A cysteine, characteristic of its family, lay among the loops that formed the binding site on this DJ-1/PfpI family protein from a Clostridiaceae bacterium. All structures and binding effects described here were predicted by computation, and none was measured.

Target sequence: MKKDNVLFLLADGFEEIEALATLDACRRAGLNCVTASIMPTNIVRGAHDIRVTSDANLADEQVAATDWALIVLPGGMPGSTNLRDDERVIKLLQKTAAAGKYIAAICAAPIVLARAGLIEGKRLTSYPGFAEQLPGAIYVEDAVCQDDRLITARGPALALPFAFKIIEVLCGKNVADEVAAGMLWPMLGKA

Starting minibinder, 63 residues: MSEKERKREEAIRALALHMRSYYPYYRNQPGGEERYMQEARDLFRASFGDDEAAYQRFLAYMR

Modelled complex:
Amino acid sequence: MKKDNVLFLLADGFEEIEALATLDACRRAGLNCVTASIMPTNIVRGAHDIRVTSDANLADEQVAATDWALIVLPGGMPGSTNLRDDERVIKLLQKTAAAGKYIAAICAAPIVLARAGLIEGKRLTSYPGFAEQLPGAIYVEDAVCQDDRLITARGPALALPFAFKIIEVLCGKNVADEVAAGMLWPMLGKA
Amino acid sequence: MSEKERKREEAIRALALHMRSYYPYYRNQPGGEERYMQEARDLFRASFGDDEAAYQRFLAYMR
């Protein structure tokens, strides 16, 4: 049984909760998740000064050569603008979308989708206040939104529902529910 | 105040608190304060245009 490859693109200033909670949950689901730095080194400094060492670097041609089932764009500032402004990121997203594969963006990261030309006519969400930076999209205020192969979510507290949607589209609802149960997700309504 | 104006003000405040939450990233870098303020201005303009009164409220929320 072949595991789907999932890429997490990390720039300095990335939102740590959004990246790491999503990564953690996706790995629990058995997805082959690779974090790739877009910085000169694999040490990436998050928006709240948490440093991580990524698995790979976008400078490595093998990263672009891999068939990604889904690419995850964490939010954060300047993480989102660093992703948006990197031509390698834009080209990889366009290639991924053209291949009919998924892209998931959370918080401020949907501005990267806008730069890549992937939002016209799509229903999507983002962190509040970014609607005017997403021209041509059908902007919604759902916590998590899926339109075809585009998954968006509003911010760090929603990182786990965002991850569960990713697991659902790649692995099925049963796997997403099992991961959520193992993380005690259903208990949030009981606090 | 109209519902549209209320929703716009809520978005301004949300974006300010969003940018405020990232201040720790900038504070410990050479030129970090200048970069922070420039990126905050750029963020506001990209979302809300050239509205100086609203920008001053954005800055107040960000403090």
């Amino acid at each position: 049984m072949k595991k789907d490859n999932v890429l997490f693109l990390l720039a300095d200033g990335f939102e740590e909760i959004e990246a790491l909670a999503t990564l953690d949950a996706c790995r629990r689901a058995g997805l082959n998740c690779v974090t790739a730095s877009i910085m000169p080194t694999n040490i990436v400094r998050g928006a709240h000064d948490i440093r991580v060492t990524s698995d790979a670097n976008l400078a490595d041609e093998q990263v672009a050569a891999t068939d990604w089932a889904l690419i995850v764009l964490p939010g954060g500032m300047p993480g989102s603008t660093n992703l948006r402004d990197d031509e390698r990121v834009i080209k990889l997203l366009q290639k991924t979308a053209a291949a009919g594969k998924y892209i998931a963006a959370i918080c401020a990261a949907p501005i990267v989708l806008a730069r890549a030309g992937l939002i016209e006519g799509k229903r999507l969400t983002s962190y509040p206040g970014f609607a005017e930076q997403l021209p041509g999209a059908i902007y919604v205020e759902d916590a998590v939104c899926q339109d075809d192969r585009l998954i968006t979510a509003r911010g760090p507290a929603l990182a786990l529902p965002f991850a569960f949607k990713i697991i659902e589209v790649l692995c099925g609802k049963n796997v997403a529910d099992e991961v959520a149960a193992g993380m005690l997700w259903p208990m949030l309504g009981k606090a | 105040m109209s519902e549209k104006e209320r929703k716009r003000e809520e978005a301004i405040r949300a974006l300010a608190l969003h940018m405020r939450s990232y201040y720790p990233y900038y504070r410990n870098q050479p030129g970090g304060e200048e970069r922070y303020m420039q990126e905050a201005r750029d963020l506001f303009r990209a979302s809300f245009g050239d509205d100086e009164a609203a920008y001053q409220r954005f800055l107040a929320y960000m403090r």

Each variant carried one or two substitutions in the binder and was compared with the working design, the best one up to that point.

## Y25A and E39A

In the binder's first helix, Tyr25 lay against the target's Asp12, Gly13, Arg45, Ala47 and Pro78, with a backbone hydrogen bond to Arg45. Glu39, in the second helix, only grazed Pro78. Predicted affinity decreased sharply when both became alanine, and no reliable pose emerged. Losing the broadly engaged ring was the likelier cause, though the pair left that open.

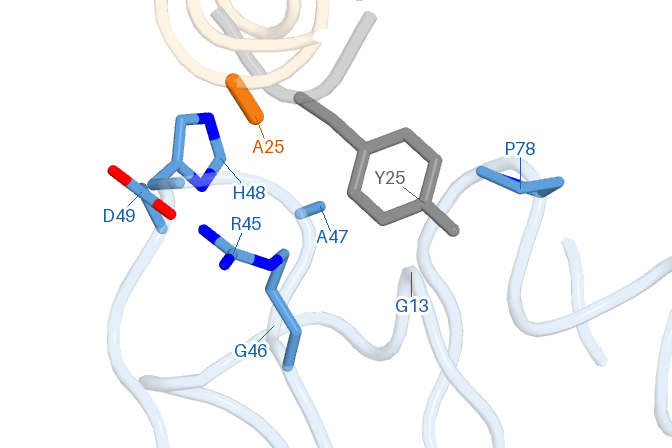
Y25A near the target's Arg45, Ala47 and Pro78, with the old side chain gray, the new one orange and target residues blue. The close-ups each come from a single predicted structure, whose polar contacts are dashed; the text counts only contacts that most of the models share.

## R35T

Arg35, in the second helix, brushed the target's Pro78 and Asn82. Its substitution was predicted to be harmless but no help, so the working design stayed. Thr35 made no lasting target contact, and the binder's Tyr25 lost touch with Asp12. The arginine apparently contributed little.

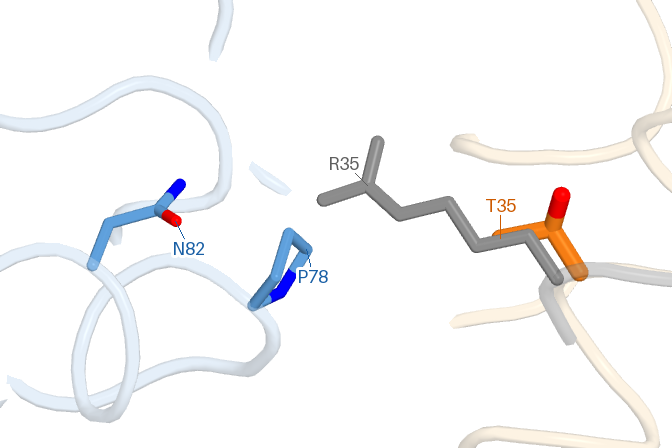
R35T beside the target's Pro78 and Asn82.

## Y26I

Tyr26, in the first helix, rested on the target's Pro78. With isoleucine there, the design was a far poorer predicted binder and could not be placed with confidence. Aromatic rings stack well on proline, and a branched aliphatic chain may have been unable to supply that flat face.

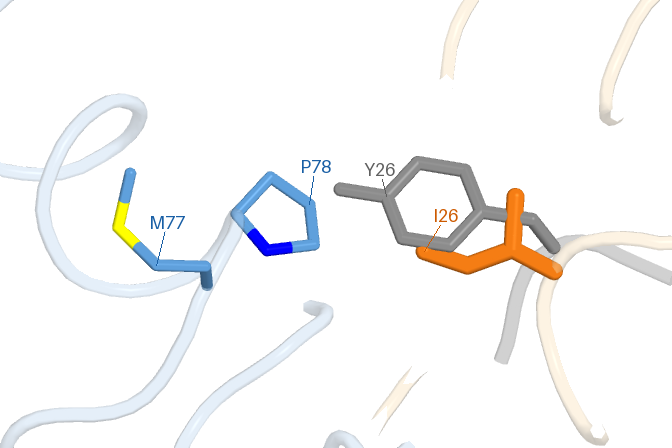
Y26I beside the target's Met77 and Pro78.

## Y26Q

Glutamine next replaced the same ring over the target's Pro78. This was predicted to be very harmful, and the pose was again uncertain. With neither a greasy nor a polar replacement serving, the ring itself seemed to matter.

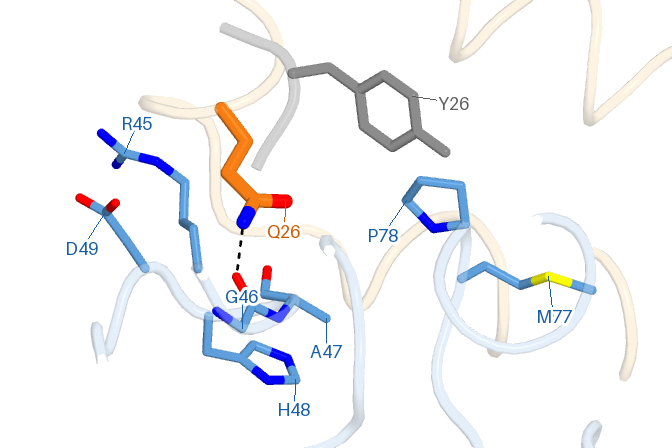
Y26Q with the target's Met77, Pro78 and the stretch from Arg45 to Asp49.

## Y22E and Y26A

Tyr22, in the first helix, sat against the target's Ala47, His48, Gly76 and Met77, while Tyr26 covered Pro78. Replacing both brought a large decrease in predicted affinity and left no dependable complex. A carboxylate would probably suit that largely uncharged patch poorly, but losing Tyr26 might have been enough alone.

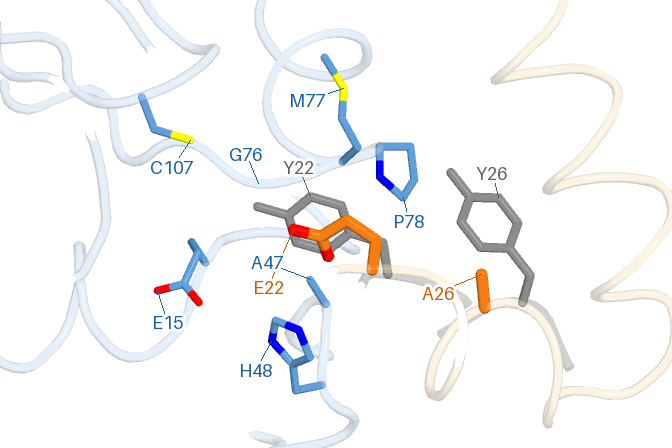
Y22E and Y26A near the target's Ala47, His48, Gly76, Met77 and Pro78.

## A14D and Y25F

Ala14, in the first helix, touched the target's Pro128, and Tyr25 spanned the surface from Asp12 to Arg45 and Pro78. This variant was a better predicted binder and became the working design. Asp14 and Phe25 kept their predecessors' contacts, and the binder's Gln29 settled against Arg45. The tyrosine hydroxyl thus looked dispensable, but the contacts did not reveal which substitution brought the gain.

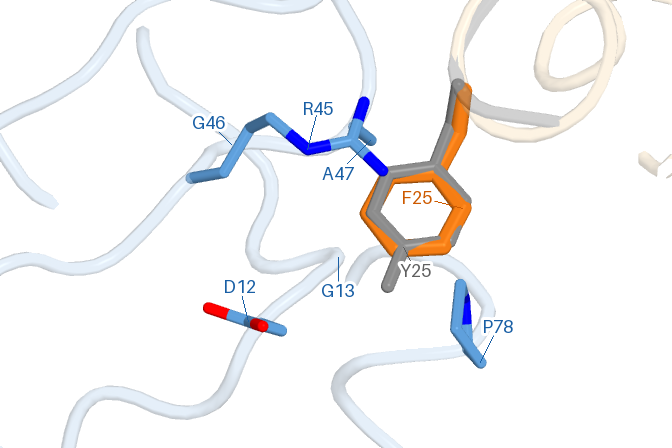
Y25F among the target's Asp12, Gly13, Arg45, Ala47 and Pro78.

## H18Y

His18, in the first helix, leaned on the target's Tyr127 and Phe130. Tyrosine increased predicted affinity greatly and was carried forward. It retained those neighbours, reached Met77, Cys107 and Ala108, and hydrogen-bonded to the backbone of Gly76. The larger ring probably filled the space by the cysteine better, outweighing the loss of the binder's Gln29 contact with Arg45 and its Ser47 hydrogen bond to Gly129.

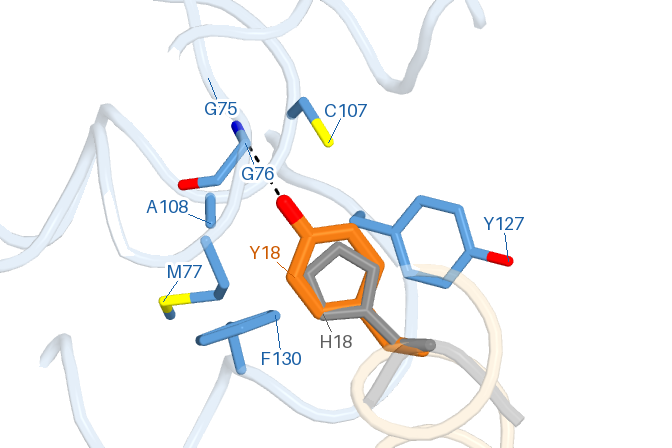
H18Y among the target's Gly76, Met77, Cys107, Ala108, Tyr127 and Phe130.

## Q29L

Gln29, in a binder loop, now only skimmed the target's Arg45. Predicted affinity was essentially unchanged with leucine, which was not adopted. The new contact was just as faint, suggesting that extra hydrophobicity had little to work with here.

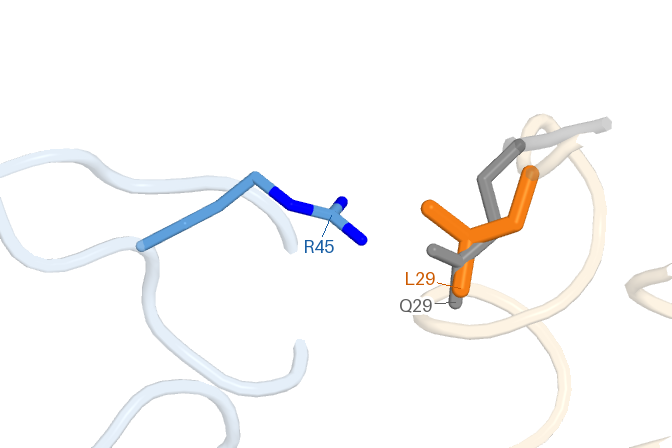
Q29L beside the target's Arg45.

## F25L and L43S

Phe25 covered the patch around the target's Arg45, Ala47 and Pro78, and Leu43, in the second helix, met Phe130. The double substitution was predicted to be severely harmful, and no trustworthy pose was found. Each change reduced a nonpolar side chain at the interface, so either could have been responsible.

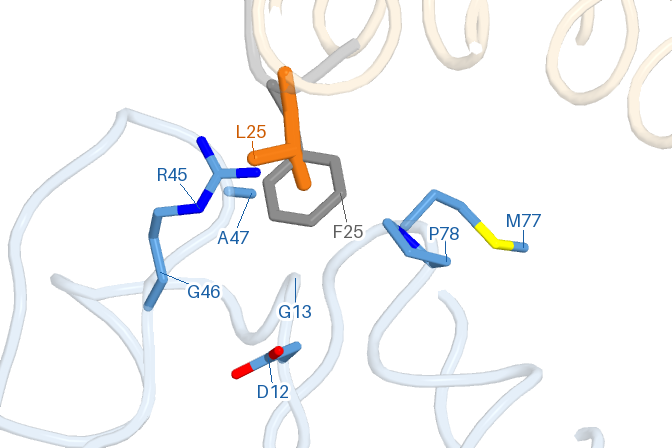
F25L near the target's Asp12, Gly13, Arg45, Ala47 and Pro78.

## D14L and F25Y

Asp14 adjoined the target's Pro128, and Phe25 reached across to Asp12 and Gly13. The variant was a much poorer predicted binder. Leu14 still met Pro128 and added a backbone hydrogen bond to Tyr127, and the binder's Ser47 regained its bond to Gly129, while Tyr25 lacked the Asp12 contact. These small shifts did not explain so large a drop, which could have reflected the missing aspartate, the restored hydroxyl or both.

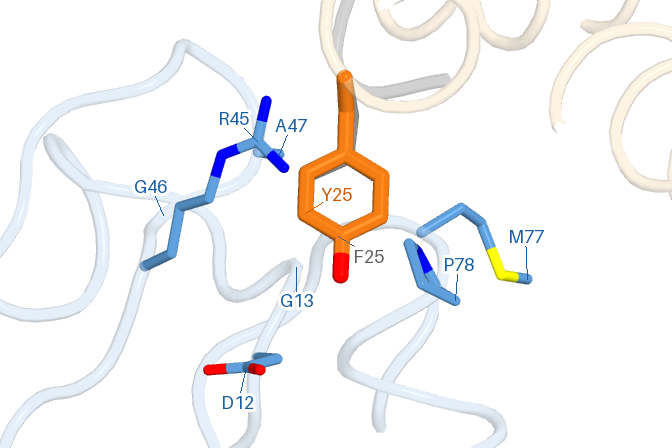
F25Y near the target's Asp12, Gly13, Arg45, Ala47 and Pro78.

## E39K

Glu39 lay just within reach of the target's Pro78. Reversing its charge was predicted to be harmless, and the working design remained as it was. Lys39 lay along Met77 and hydrogen-bonded to Thr81, while the binder's Pro24 met His48. Such gains at the rim may have been offset by the cost of ordering a flexible lysine.

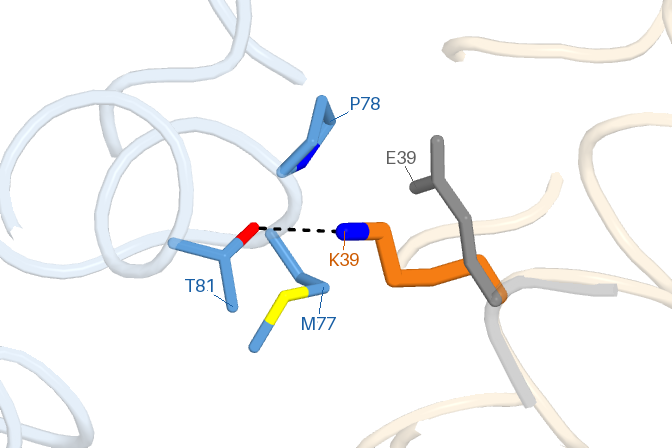
E39K beside the target's Met77, Pro78 and Thr81.

## P24R and F25V

Pro24, in the first helix, lightly touched the target's Ala47 and His48, next to Phe25 and its broad footprint. Predicted affinity decreased steeply. Arg24 found no stable partner, and Val25 met only His48. The binder's Tyr18 lost Gly76 and Ala108, its Tyr22 lost Glu15, and its Phe48 picked up Glu132. The binder seemed to have shifted, perhaps because valine could not replace the ring, though removing the proline may have contributed.

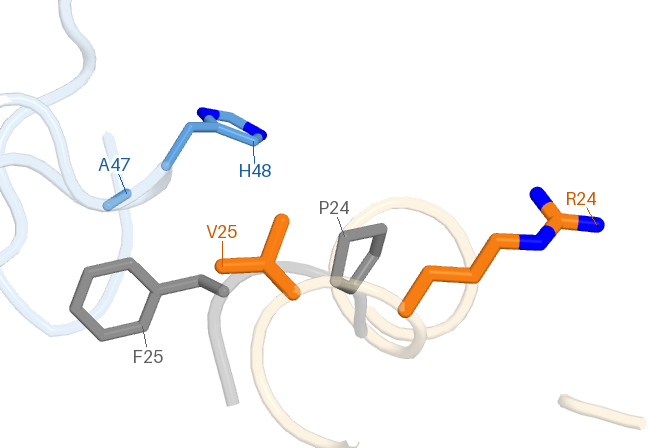
F25V and P24R near the target's Ala47 and His48, with the old binder laid onto the new pose.

## Y18F and Y22F

Tyr18 sat by the target's Cys107 and hydrogen-bonded to Gly76, while Tyr22 lay against Glu15, Ala47, His48, Gly76 and Met77. Removing both hydroxyls was predicted to be helpful, and this became the working design. Both rings kept their packing partners, although the hydrogen bond was gone. The earlier gain at position 18 therefore probably came from ring packing. Burying fewer polar groups may have helped here, but neither substitution was tested alone.

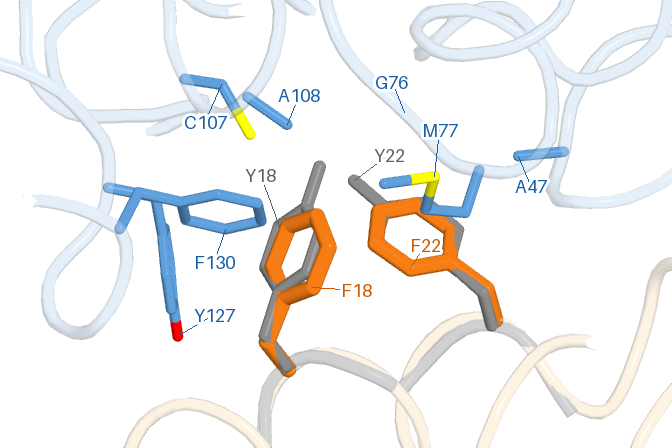
Y18F and Y22F among the target's Ala47, Gly76, Met77, Cys107, Tyr127 and Phe130.

## P24V and E39I

Pro24 now rested on the target's His48, and Glu39 remained at the fringe of Pro78. A far poorer predicted binder resulted. Val24 kept His48 and Ile39 met Met77, but the binder's Phe22 lost Glu15, and its Phe25 gained Gly46 while losing a backbone-to-backbone hydrogen bond with Ala47. The proline may have shaped the backbone for that bond, although isoleucine could not be ruled out as the cause.

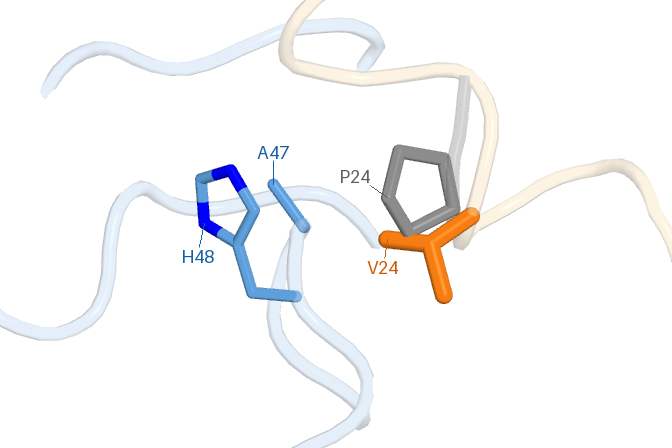
P24V beside the target's Ala47 and His48.

## L15F and F25L

Leu15, in the first helix, contacted the target's Gly129 and Phe130, while Phe25 held its patch with backbone bonds to Arg45 and Ala47. Together the substitutions were predicted to be highly harmful. Phe15 kept the same neighbours, but Leu25 only touched Arg45 and Ala47, without either bond. The binder's Asp14 left Pro128, its Phe22 left Glu15, and its Leu43 traded Phe130 for Met77 and Gln133. A smaller anchor at 25, extra bulk at 15 or both may have repositioned the helices.

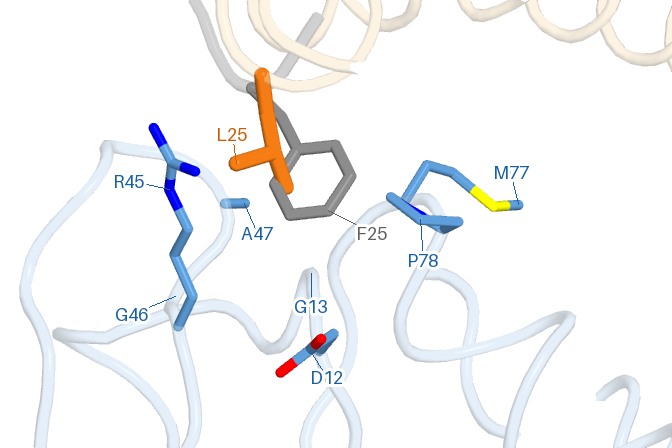
F25L with the target's Asp12, Gly13, Arg45, Ala47 and Pro78.

## What the predictions favored

The best design came from the Y18F and Y22F variant and differed from the start by A14D, H18F, Y22F and Y25F. It was a far better predicted binder than the start, with a confidently modelled interface.

Final sequence: MSEKERKREEAIRDLALFMRSFYPFYRNQPGGEERYMQEARDLFRASFGDDEAAYQRFLAYMR

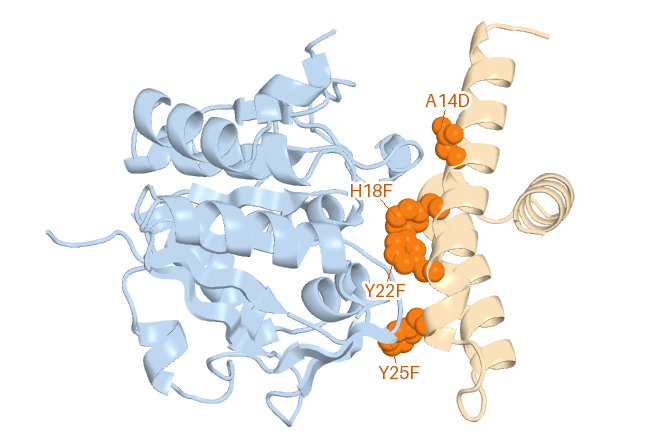
The final complex, with the target pale blue, the binder pale orange and side chains that differ from the start as orange spheres.

The predictions favored a row of aromatic rings on the binder's first helix: Phe18 by the target's Cys107, Tyr127 and Phe130, Phe22 against Ala47, His48 and Met77, Phe25 between Gly13, Arg45 and Pro78, and Tyr26 on Pro78. Hydroxyls appeared unnecessary at 18, 22 and 25. The best design also held Asp14 by the target's Pro128, Pro24 by His48, and Leu15 and Leu43 against Phe130, though changes at these positions were only tested in pairs.

The changes tried singly at binder positions 29, 35 and 39 made little predicted difference. The clearest thing to avoid was a non-aromatic side chain at 25 or 26, since every variant carrying one was a far poorer predicted binder, with only position 26 tested in isolation.